The target is a DUF2187 domain-containing protein from Vagococcus.

Target sequence: MIGVNKDNVELGEKYNCKTSLLEREFSGTIIAKYENTCIVELLSCAFEDSQKALEYNNRFVIGFNDLA

Starting antibody Fv, numbered sequentially along each chain: VH: EVQLVESGGGLVQPGGSLRLSCAASGFTLRFMVIHWVRQAPGKGLEWVASIDAYDGDTSYADSVKGRFTISADTSKNTAYLQMNSLRAEDTAVYYCARSFRKFPLDSGYPPLDYWGQGTLVTVSS VL: DIQMTQSPSSLSASVGDRVTITCRASQSVSSYVAWYQQKPGKAPKLLIYSASKLYSGVPSRFSGSRSGTDFTLTISSLQPEDFATYYCQQGYSLPLTFGQGTKVEIK

Predicted starting complex, target first:
């Protein structure tokens, strides 16, 4: 598999995730999947991002291109 | 307004048992690690136990292994410390404190960013 | 277990003084050191994390640094409200361990 896309992303599986809302990448699990995006529940991240993640209730809308 | 409130401390005889509670508010316990840290009168801080409230993973100081059990009930946003076979040297103020979950890309653990005000446990004949 | 050896055990200083407290780890802990302030009858408060990063809401007169296994907390201009005991703590590995504390008294 060369990259992560809608067809190969799996609910409940862990991914390295990117978002412009945080400083660093974070570890998350897919809790919902849509046409162009998914909802990721943040499992862990760097301490400097942690308070911001709590403000988003540890949930982020992530495009499939921002998963690894 | 993150808060942690400990309760359940008191006077107990050696060999007795006591259960401490740590009620959290202002954040969801599910995404956090809860630690118990104790401080004997006039002494420094000693880490006692931790629980990752997300996956239930626990860790204990050697001085309390087999006697103390840490647990969490995320539906009540509360952590607990069950203390059995208590000894005089367990006399201390017991603090609960939170940290964020360990990040796999970091080699170490996050700091303890919020603490409760503590509950006194006295073990005396 | 990693031991954190803190010095001095106590000190007295005047308002406005620069105060330095040191902590030595018994082995490498990378930068995983936090500093806490504890006032009498109160719980500890986080001041510094990752050796040198200032926690949100902490006055900028507090700073931390690392040189190898030696860690330093500095108060650039001591204020009356800084009367407290200070603890370093390593978070590199379990068990988490604290220094024995430094009591700062203001004259």
């Amino acid at each position: 598999m060369i990259g992560v896309n809608k067809d190969n992303v799996e609910l409940g599986e862990k991914y390295n995730c990117k978002t412009s809302l945080l400083e660093r990448e974070f570890s998350g699990t897919i809790i919902a999947k849509y046409e162009n995006t998914c909802i990721v529940e943040l499992l862990s991240c760097a301490f400097e991002d942690s308070q911001k993640a709590l403000e988003y209730n540890n949930r982020f809308v992530i495009g499939f291109n921002d998963l690894a | 307004e993150v808060q942690l409130v400990e309760s359940g401390g008191g006077l107990v005889q050696p060999g007795g048992s006591l259960r401490l509670s740590c009620a959290a508010s202002g954040f969801t316990l599910r995404f956090m690690v809860i630690h118990w840290v104790r401080q004997a009168p006039g002494k420094g801080l000693e880490w006692v136990a931790s629980i990752d409230a997300y996956d239930g993973d626990t860790s204990y100081a050697d001085s309390v292994k087999g006697r103390f059990t840490i647990s969490a009930d995320t539906s009540k946003n509360t952590a607990y410390l069950q203390m059995n076979s208590l000894r005089a040297e367990d006399t201390a103020v017991y603090y609960c404190a939170r940290s964020f979950r360990k990040f796999p890309l970091d080699s170490g653990y996050p700091p303890l960013d919020y603490w409760g005000q503590g509950t006194l446990v006295t073990v005396s004949s | 277990d990693i031991q954190m050896t803190q010095s001095p055990s106590s000190l007295s200083a005047s308002v406005g003084d620069r105060v330095t407290i040191t902590c030595r780890a018994s082995q490498s802990v990378s930068s995983y050191v936090a500093w806490y302030q504890q006032k009498p009858g109160k719980a500890p408060k986080l001041l510094i994390y990752s050796a040198s990063k200032l926690y949100s809401g902490v006055p900028s007169r507090f700073s931390g640094s690392r040189s190898g296994t030696d860690f330093t907390l500095t108060i650039s201009s001591l204020q009356p409200e800084d009367f407290a005991t200070y603890y370093c703590q390593q978070g590199y590995s379990l068990p988490l361990t604290f220094g024995q504390g430094t009591k700062v008294e203001i004259k």

All structures and binding changes described here are computational predictions, not experimental observations.

The first mutant carries heavy-chain p.Phe31Leu + p.Leu105Phe + p.Asp106Glu + p.Asp113Glu. In the starting design, Phe31 rests on target Glu41 and Asn58, Leu105 grazes target Arg24, Asp106 forms a salt bridge with that arginine, and Asp113 lies against target Phe47. The combination improves predicted binding and becomes the baseline. Leu31 keeps only Asn58, Phe105 settles on target Asn16, and Glu113 stays on Phe47. The longer Glu106 retains the salt bridge and also packs against Arg24, although it comes near the like charge of target Glu48. The added packing may explain the gain, but no single mutation can be credited.

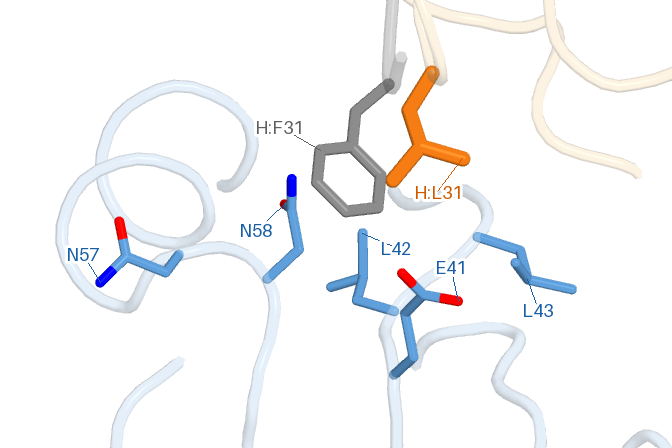
Heavy-chain p.Phe31Leu near target Glu41, Leu43 and Asn58, with the old side chain gray, the new one orange and target residues blue. Each close-up shows one of several predicted models, with close polar atoms joined by dashes; the text follows the consensus of the predictions, so the two can differ.

Here heavy-chain p.Arg30Met + p.Phe103Tyr + p.Phe105Arg + p.Glu113Asp is examined. Arg30 pairs with target Glu41, while Phe103 in CDR-H3 sits on target Phe26, Ser44, Cys45 and Ala46. Phe105 touches target Asn16, and Glu113 touches target Phe47. Predicted binding is greatly diminished, and the baseline stays. The mutant has no reliable pose from which to read contacts. Methionine cannot keep the salt bridge, the tyrosine hydroxyl may crowd the site, and Arg105 could repel target Arg24; any of these might contribute.

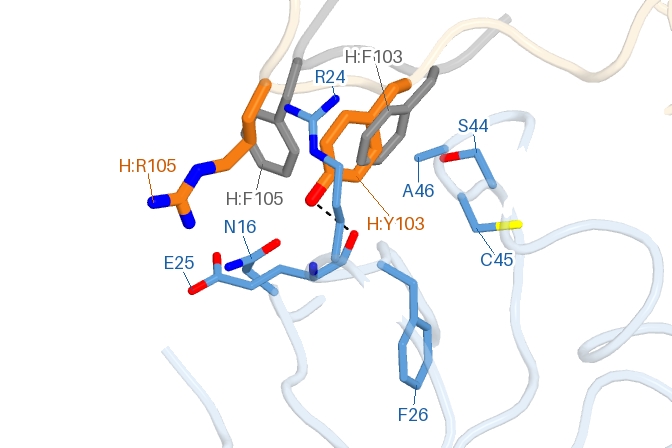
Heavy-chain p.Phe103Tyr + p.Phe105Arg, with target Asn16, Arg24, Phe26 and Ser44 to Ala46.

Next come heavy-chain p.Arg98Gly + p.Pro111Leu and light-chain p.Tyr49Leu, made together. Arg98 has no stable target contact, whereas Pro111 and the framework residue Tyr49 both lean on target Phe47. Relative to the baseline, predicted binding deteriorates sharply. The binding geometry becomes uncertain. Removing two rings beside Phe47 could spoil its enclosure, and glycine at the base of CDR-H3 could loosen the loop.

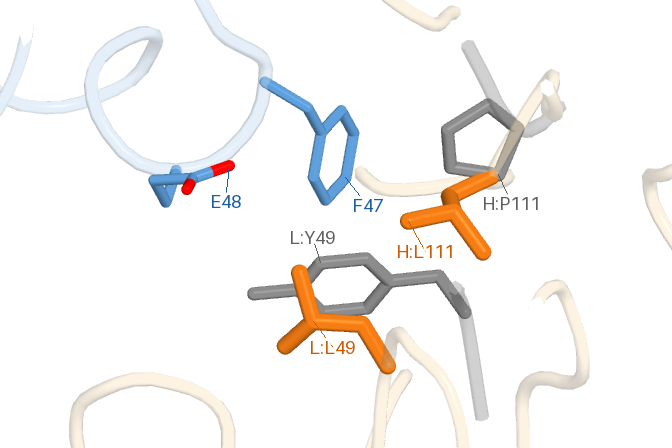
Light-chain p.Tyr49Leu and heavy-chain p.Pro111Leu, with target Phe47 and Glu48.

Heavy-chain p.Arg101Met replaces a CDR-H3 residue that hydrogen-bonds to the backbone of target Leu43. Of the baseline and this mutant, the better predicted binder is the baseline, by far. No dependable pose emerges. Methionine offers length but neither charge nor a side-chain hydrogen-bond donor, suggesting that arginine's polar tip anchors the loop against the target strand.

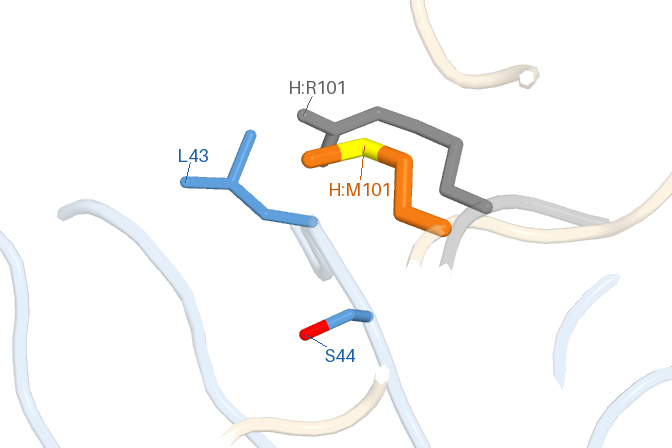
Heavy-chain p.Arg101Met, with target Leu43 and Ser44.

Heavy-chain p.Phe100His + p.Phe105Ser + p.Glu106Asp alters the CDR-H3 ring lying on target Phe47, Ser50 and Leu54, along with the contacts to target Asn16 and Arg24. After these mutations, the antibody is predicted to hold the target more loosely than the baseline does, so they are dropped. His100 reaches the same helical residues, Ser105 only brushes Arg24, and Asp106 keeps the salt bridge without the extra packing. Light-chain Lys53 gains contact with target Glu48. A more polar ring on a largely hydrophobic surface may be costly, as may the shorter side chains at 105 and 106.

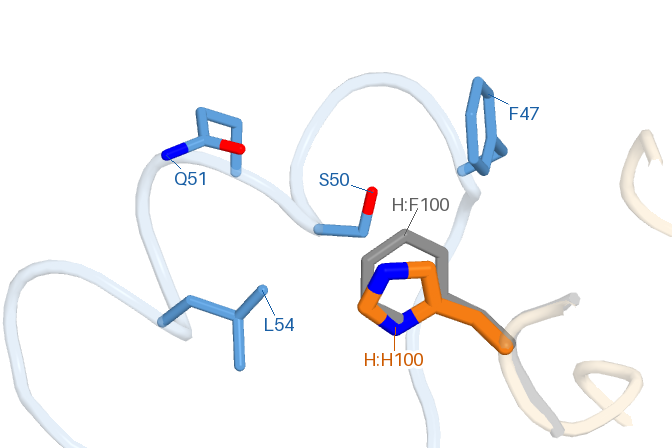
Heavy-chain p.Phe100His, with target Phe47, Ser50, Gln51 and Leu54.

Heavy-chain p.Phe103Pro changes only the residue spanning target Phe26, Ser44, Cys45 and Ala46. The predicted outcome against the baseline is a loss, and Phe103 is retained. Proline keeps Ser44 and Cys45 but misses Phe26 and Ala46. Other heavy-chain contacts shift: Leu31 meets target Leu43, Pro104 meets target Ser27, Phe105 trades target Asn16 for Glu25, and Glu106 is no longer near target Glu48. These adjustments apparently cannot replace a large aromatic side chain.

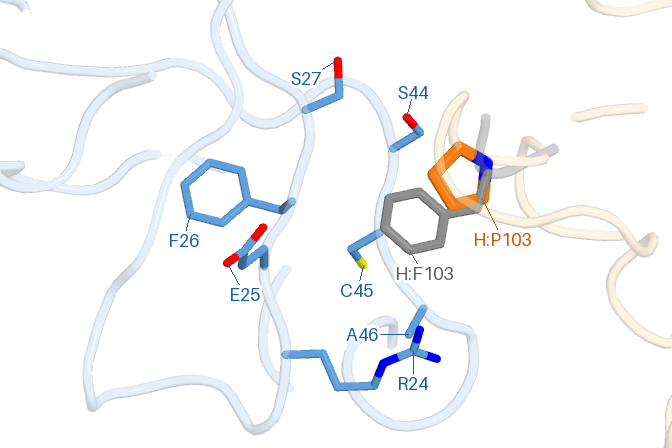
Heavy-chain p.Phe103Pro, with target Arg24 to Ser27 and Ser44 to Ala46.

In heavy-chain p.Tyr54Phe + p.Phe103Ile + p.Gly108Gln, the old residues are a CDR-H2 tyrosine on target Leu43, that same phenylalanine, and a glycine without a lasting target contact. The set severely weakens predicted binding and is discarded. The complex cannot be placed with confidence. Branched isoleucine may fit poorly where a flat ring sat, although losing the tyrosine hydroxyl or glycine's backbone freedom could matter too.

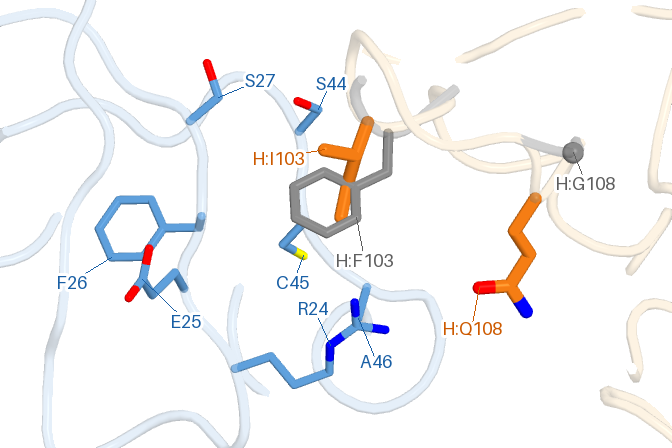
Heavy-chain p.Phe103Ile + p.Gly108Gln, with target Arg24 to Ser27 and Ser44 to Ala46.

Light-chain p.Leu96Phe changes a CDR-L3 residue that makes no consistent contact with the target. Predicted binding is enhanced by it, and this mutant becomes the baseline. Phe96 also stays clear of the target, so the contacts do not explain the gain. This position usually lies where the two chains meet, and a larger ring might support CDR-H3 there.

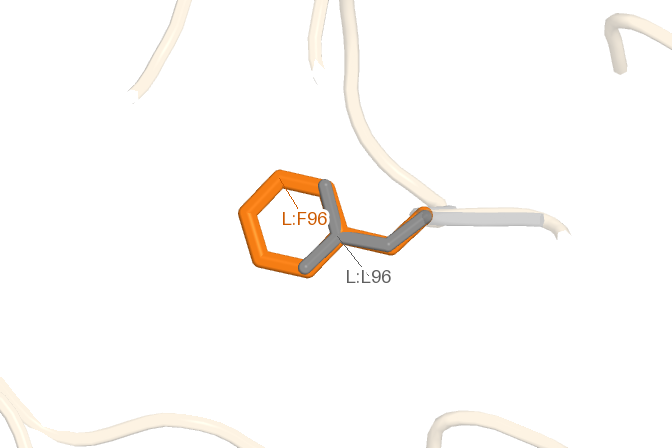
Light-chain p.Leu96Phe, with no target residue close enough to be drawn.

The next mutant is heavy-chain p.Leu31Val + p.Tyr54Val + p.Phe100Tyr + p.Pro110Ser. Leu31 touches target Asn58, Tyr54 covers target Leu43, Phe100 lies along the target helix, and Pro110 skims target Phe47. Compared with the baseline, predicted binding deteriorates greatly, and none of these mutations is kept. Without a trustworthy pose, the cause is open. The valines may fall short of their partners, the added hydroxyl may sit badly against the helix, and serine may relax the loop.

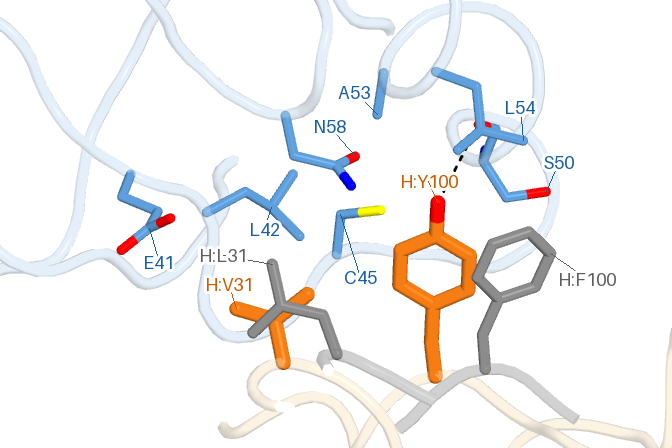
Heavy-chain p.Phe100Tyr + p.Leu31Val, with target Glu41, Ser50, Leu54 and Asn58.

Heavy-chain p.Ser107Pro affects a CDR-H3 position with no persistent target contact. Between mutant and baseline, neither is clearly the better predicted binder, so the baseline stands. Proline makes no stable contact either, and the loop seems to accept its restricted backbone.

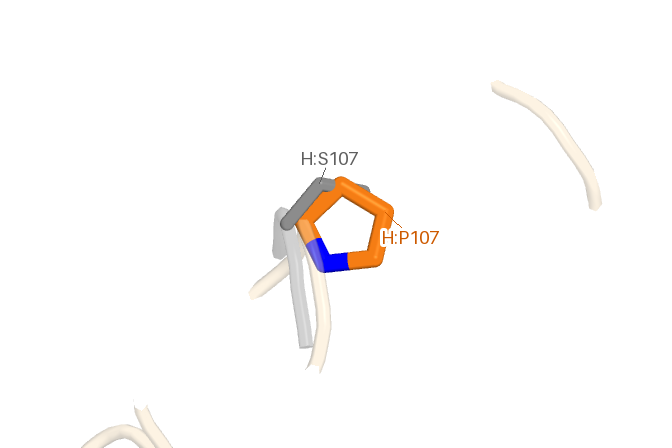
Heavy-chain p.Ser107Pro, with no target residue within drawing range.

Heavy-chain p.Pro104Ile + p.Phe105His + p.Ser107Pro pairs that mutation with changes to Pro104, which grazes target Ser44, and Phe105, which rests on target Asn16. The antibody is now predicted to hold the target more tightly than the baseline does, and all three carry into the new baseline. Ile104 packs against target Ser27, His105 only brushes Asn16, and Pro107 remains out of contact. Heavy-chain Glu106 also loses its unfavorable proximity to target Glu48. Since p.Ser107Pro alone was about neutral, the gain probably involves 104 or 105, perhaps through the new packing or reduced repulsion.

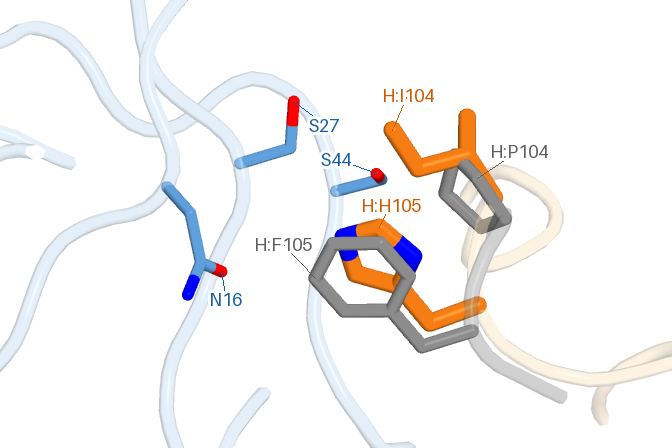
Heavy-chain p.Phe105His + p.Pro104Ile, with target Asn16, Ser27 and Ser44.

Heavy-chain p.Arg101Thr revisits the hydrogen bond to the backbone of target Leu43. With the baseline as the comparison, the predicted outcome is a large loss, and arginine stays. The mutant yields no credible pose. Threonine can donate a hydrogen bond but is short and uncharged. Together with the methionine result, this suggests that polarity and reach are both needed.

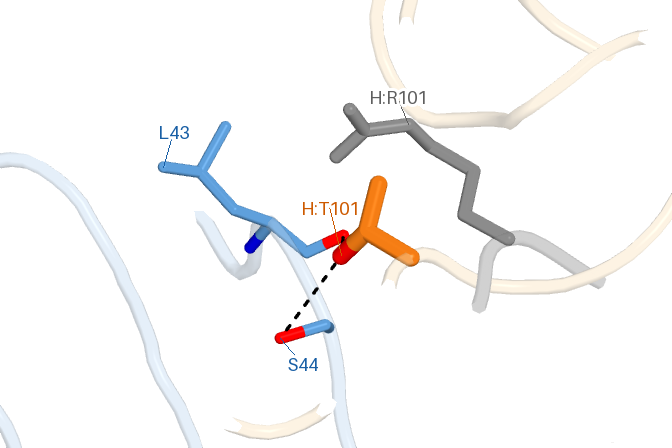
Heavy-chain p.Arg101Thr, with target Leu43 and Ser44.

Heavy-chain p.Arg98Asn + p.Arg101Lys is combined with light-chain p.Tyr49Arg. Arg98 does not steadily engage the target, Arg101 bonds to target Leu43, and Tyr49 flanks target Phe47. These mutations greatly weaken predicted binding, leaving the baseline in place. The pose is unresolved. Lysine preserves charge but may miss arginine's hydrogen-bond geometry, though the accompanying mutations, including a charge placed beside Phe47, prevent a verdict on lysine itself.

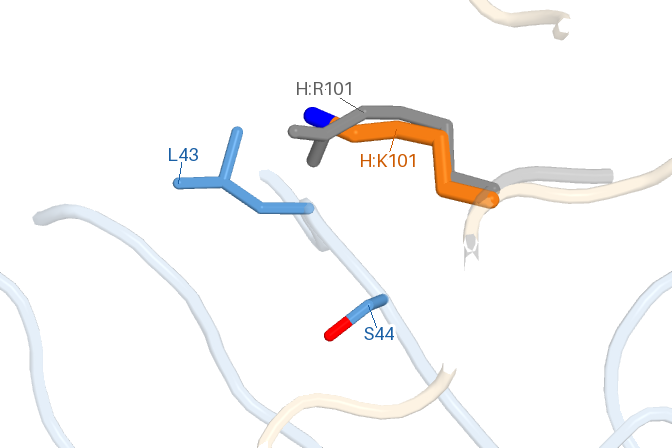
Heavy-chain p.Arg101Lys laid onto the earlier design's pose, with target Leu43 and Ser44.

Here heavy-chain p.Met32Leu + p.Ile104Phe is examined with light-chain p.Tyr49Glu + p.Ser50Thr. Met32 contacts target Leu54, Ile104 target Ser27 and Tyr49 target Phe47, while Ser50 has no regular partner. Predicted binding is sharply diminished, and the set is dropped. No convincing arrangement is found. Glu49 would remove a ring from beside Phe47 and could repel target Glu48, but poor fit of Leu32 or the bulkier Phe104 is also possible.

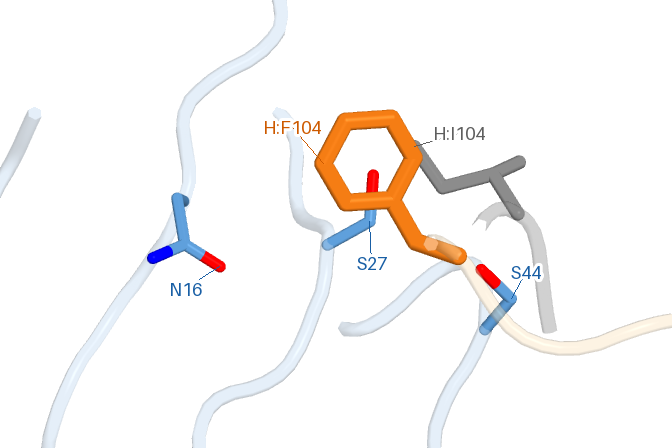
Heavy-chain p.Ile104Phe overlaid on the earlier design's pose, with target Asn16, Ser27 and Ser44.

Light-chain p.Tyr55Phe removes the hydroxyl from a CDR-L2 residue that packs against target Phe47. Relative to the baseline, predicted binding deteriorates, and tyrosine is kept. Phe55 makes only glancing contact with Phe47. The hydroxyl may add contact itself or help hold the ring in position.

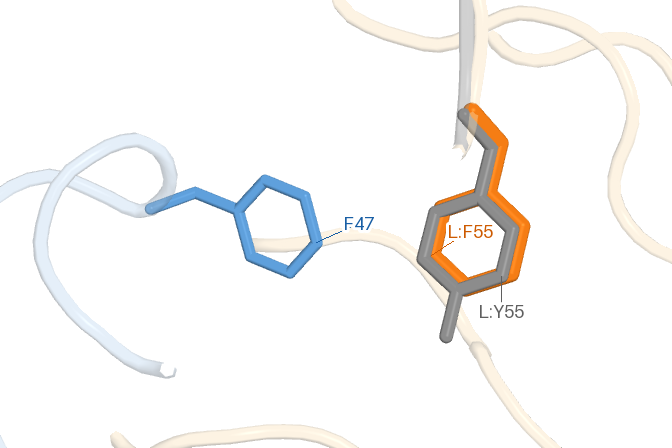
Light-chain p.Tyr55Phe, with target Phe47.

The best design overall carries heavy-chain p.Phe31Leu + p.Pro104Ile + p.Leu105His + p.Asp106Glu + p.Ser107Pro + p.Asp113Glu and light-chain p.Leu96Phe. It is predicted to bind far better than the starting design, with a confidently modelled interface.

Final sequence: VH: EVQLVESGGGLVQPGGSLRLSCAASGFTLRLMVIHWVRQAPGKGLEWVASIDAYDGDTSYADSVKGRFTISADTSKNTAYLQMNSLRAEDTAVYYCARSFRKFIHEPGYPPLEYWGQGTLVTVSS VL: DIQMTQSPSSLSASVGDRVTITCRASQSVSSYVAWYQQKPGKAPKLLIYSASKLYSGVPSRFSGSRSGTDFTLTISSLQPEDFATYYCQQGYSLPFTFGQGTKVEIK

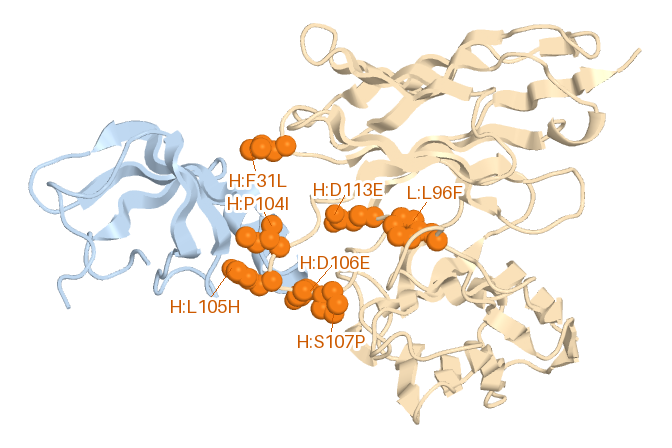
The final complex, with the target pale blue, the antibody pale orange and side chains that differ from the start as orange spheres.

The predictions favor a binder that surrounds target Phe47, largely with rings: heavy-chain Phe100, Pro110, Pro111 and Glu113, and light-chain Tyr49 and Tyr55. Heavy-chain Phe103 supplies another aromatic contact across target Phe26 and Ser44 to Ala46, and heavy-chain Arg101 provides a long donor to the backbone of target Leu43. Further packing comes from heavy-chain Leu31 on target Glu41 and Asn58, Met32 on Leu54, Tyr54 on Leu43 and Ile104 on Ser27. Complementary charges complete the modelled interface, pairing heavy-chain Arg30 with target Glu41, heavy-chain Glu106 with target Arg24, and light-chain Lys53 with target Glu48.

The predictions argue most directly against methionine or threonine at heavy-chain 101, proline at heavy-chain 103, and removing the hydroxyl of light-chain Tyr55. Replacing heavy-chain Phe100 or light-chain Tyr49 also looks unfavorable, though only combined mutants test this. The room for change appears to lie at heavy-chain 104 to 107 and at light-chain 96, where phenylalanine is favored without directly engaging the target.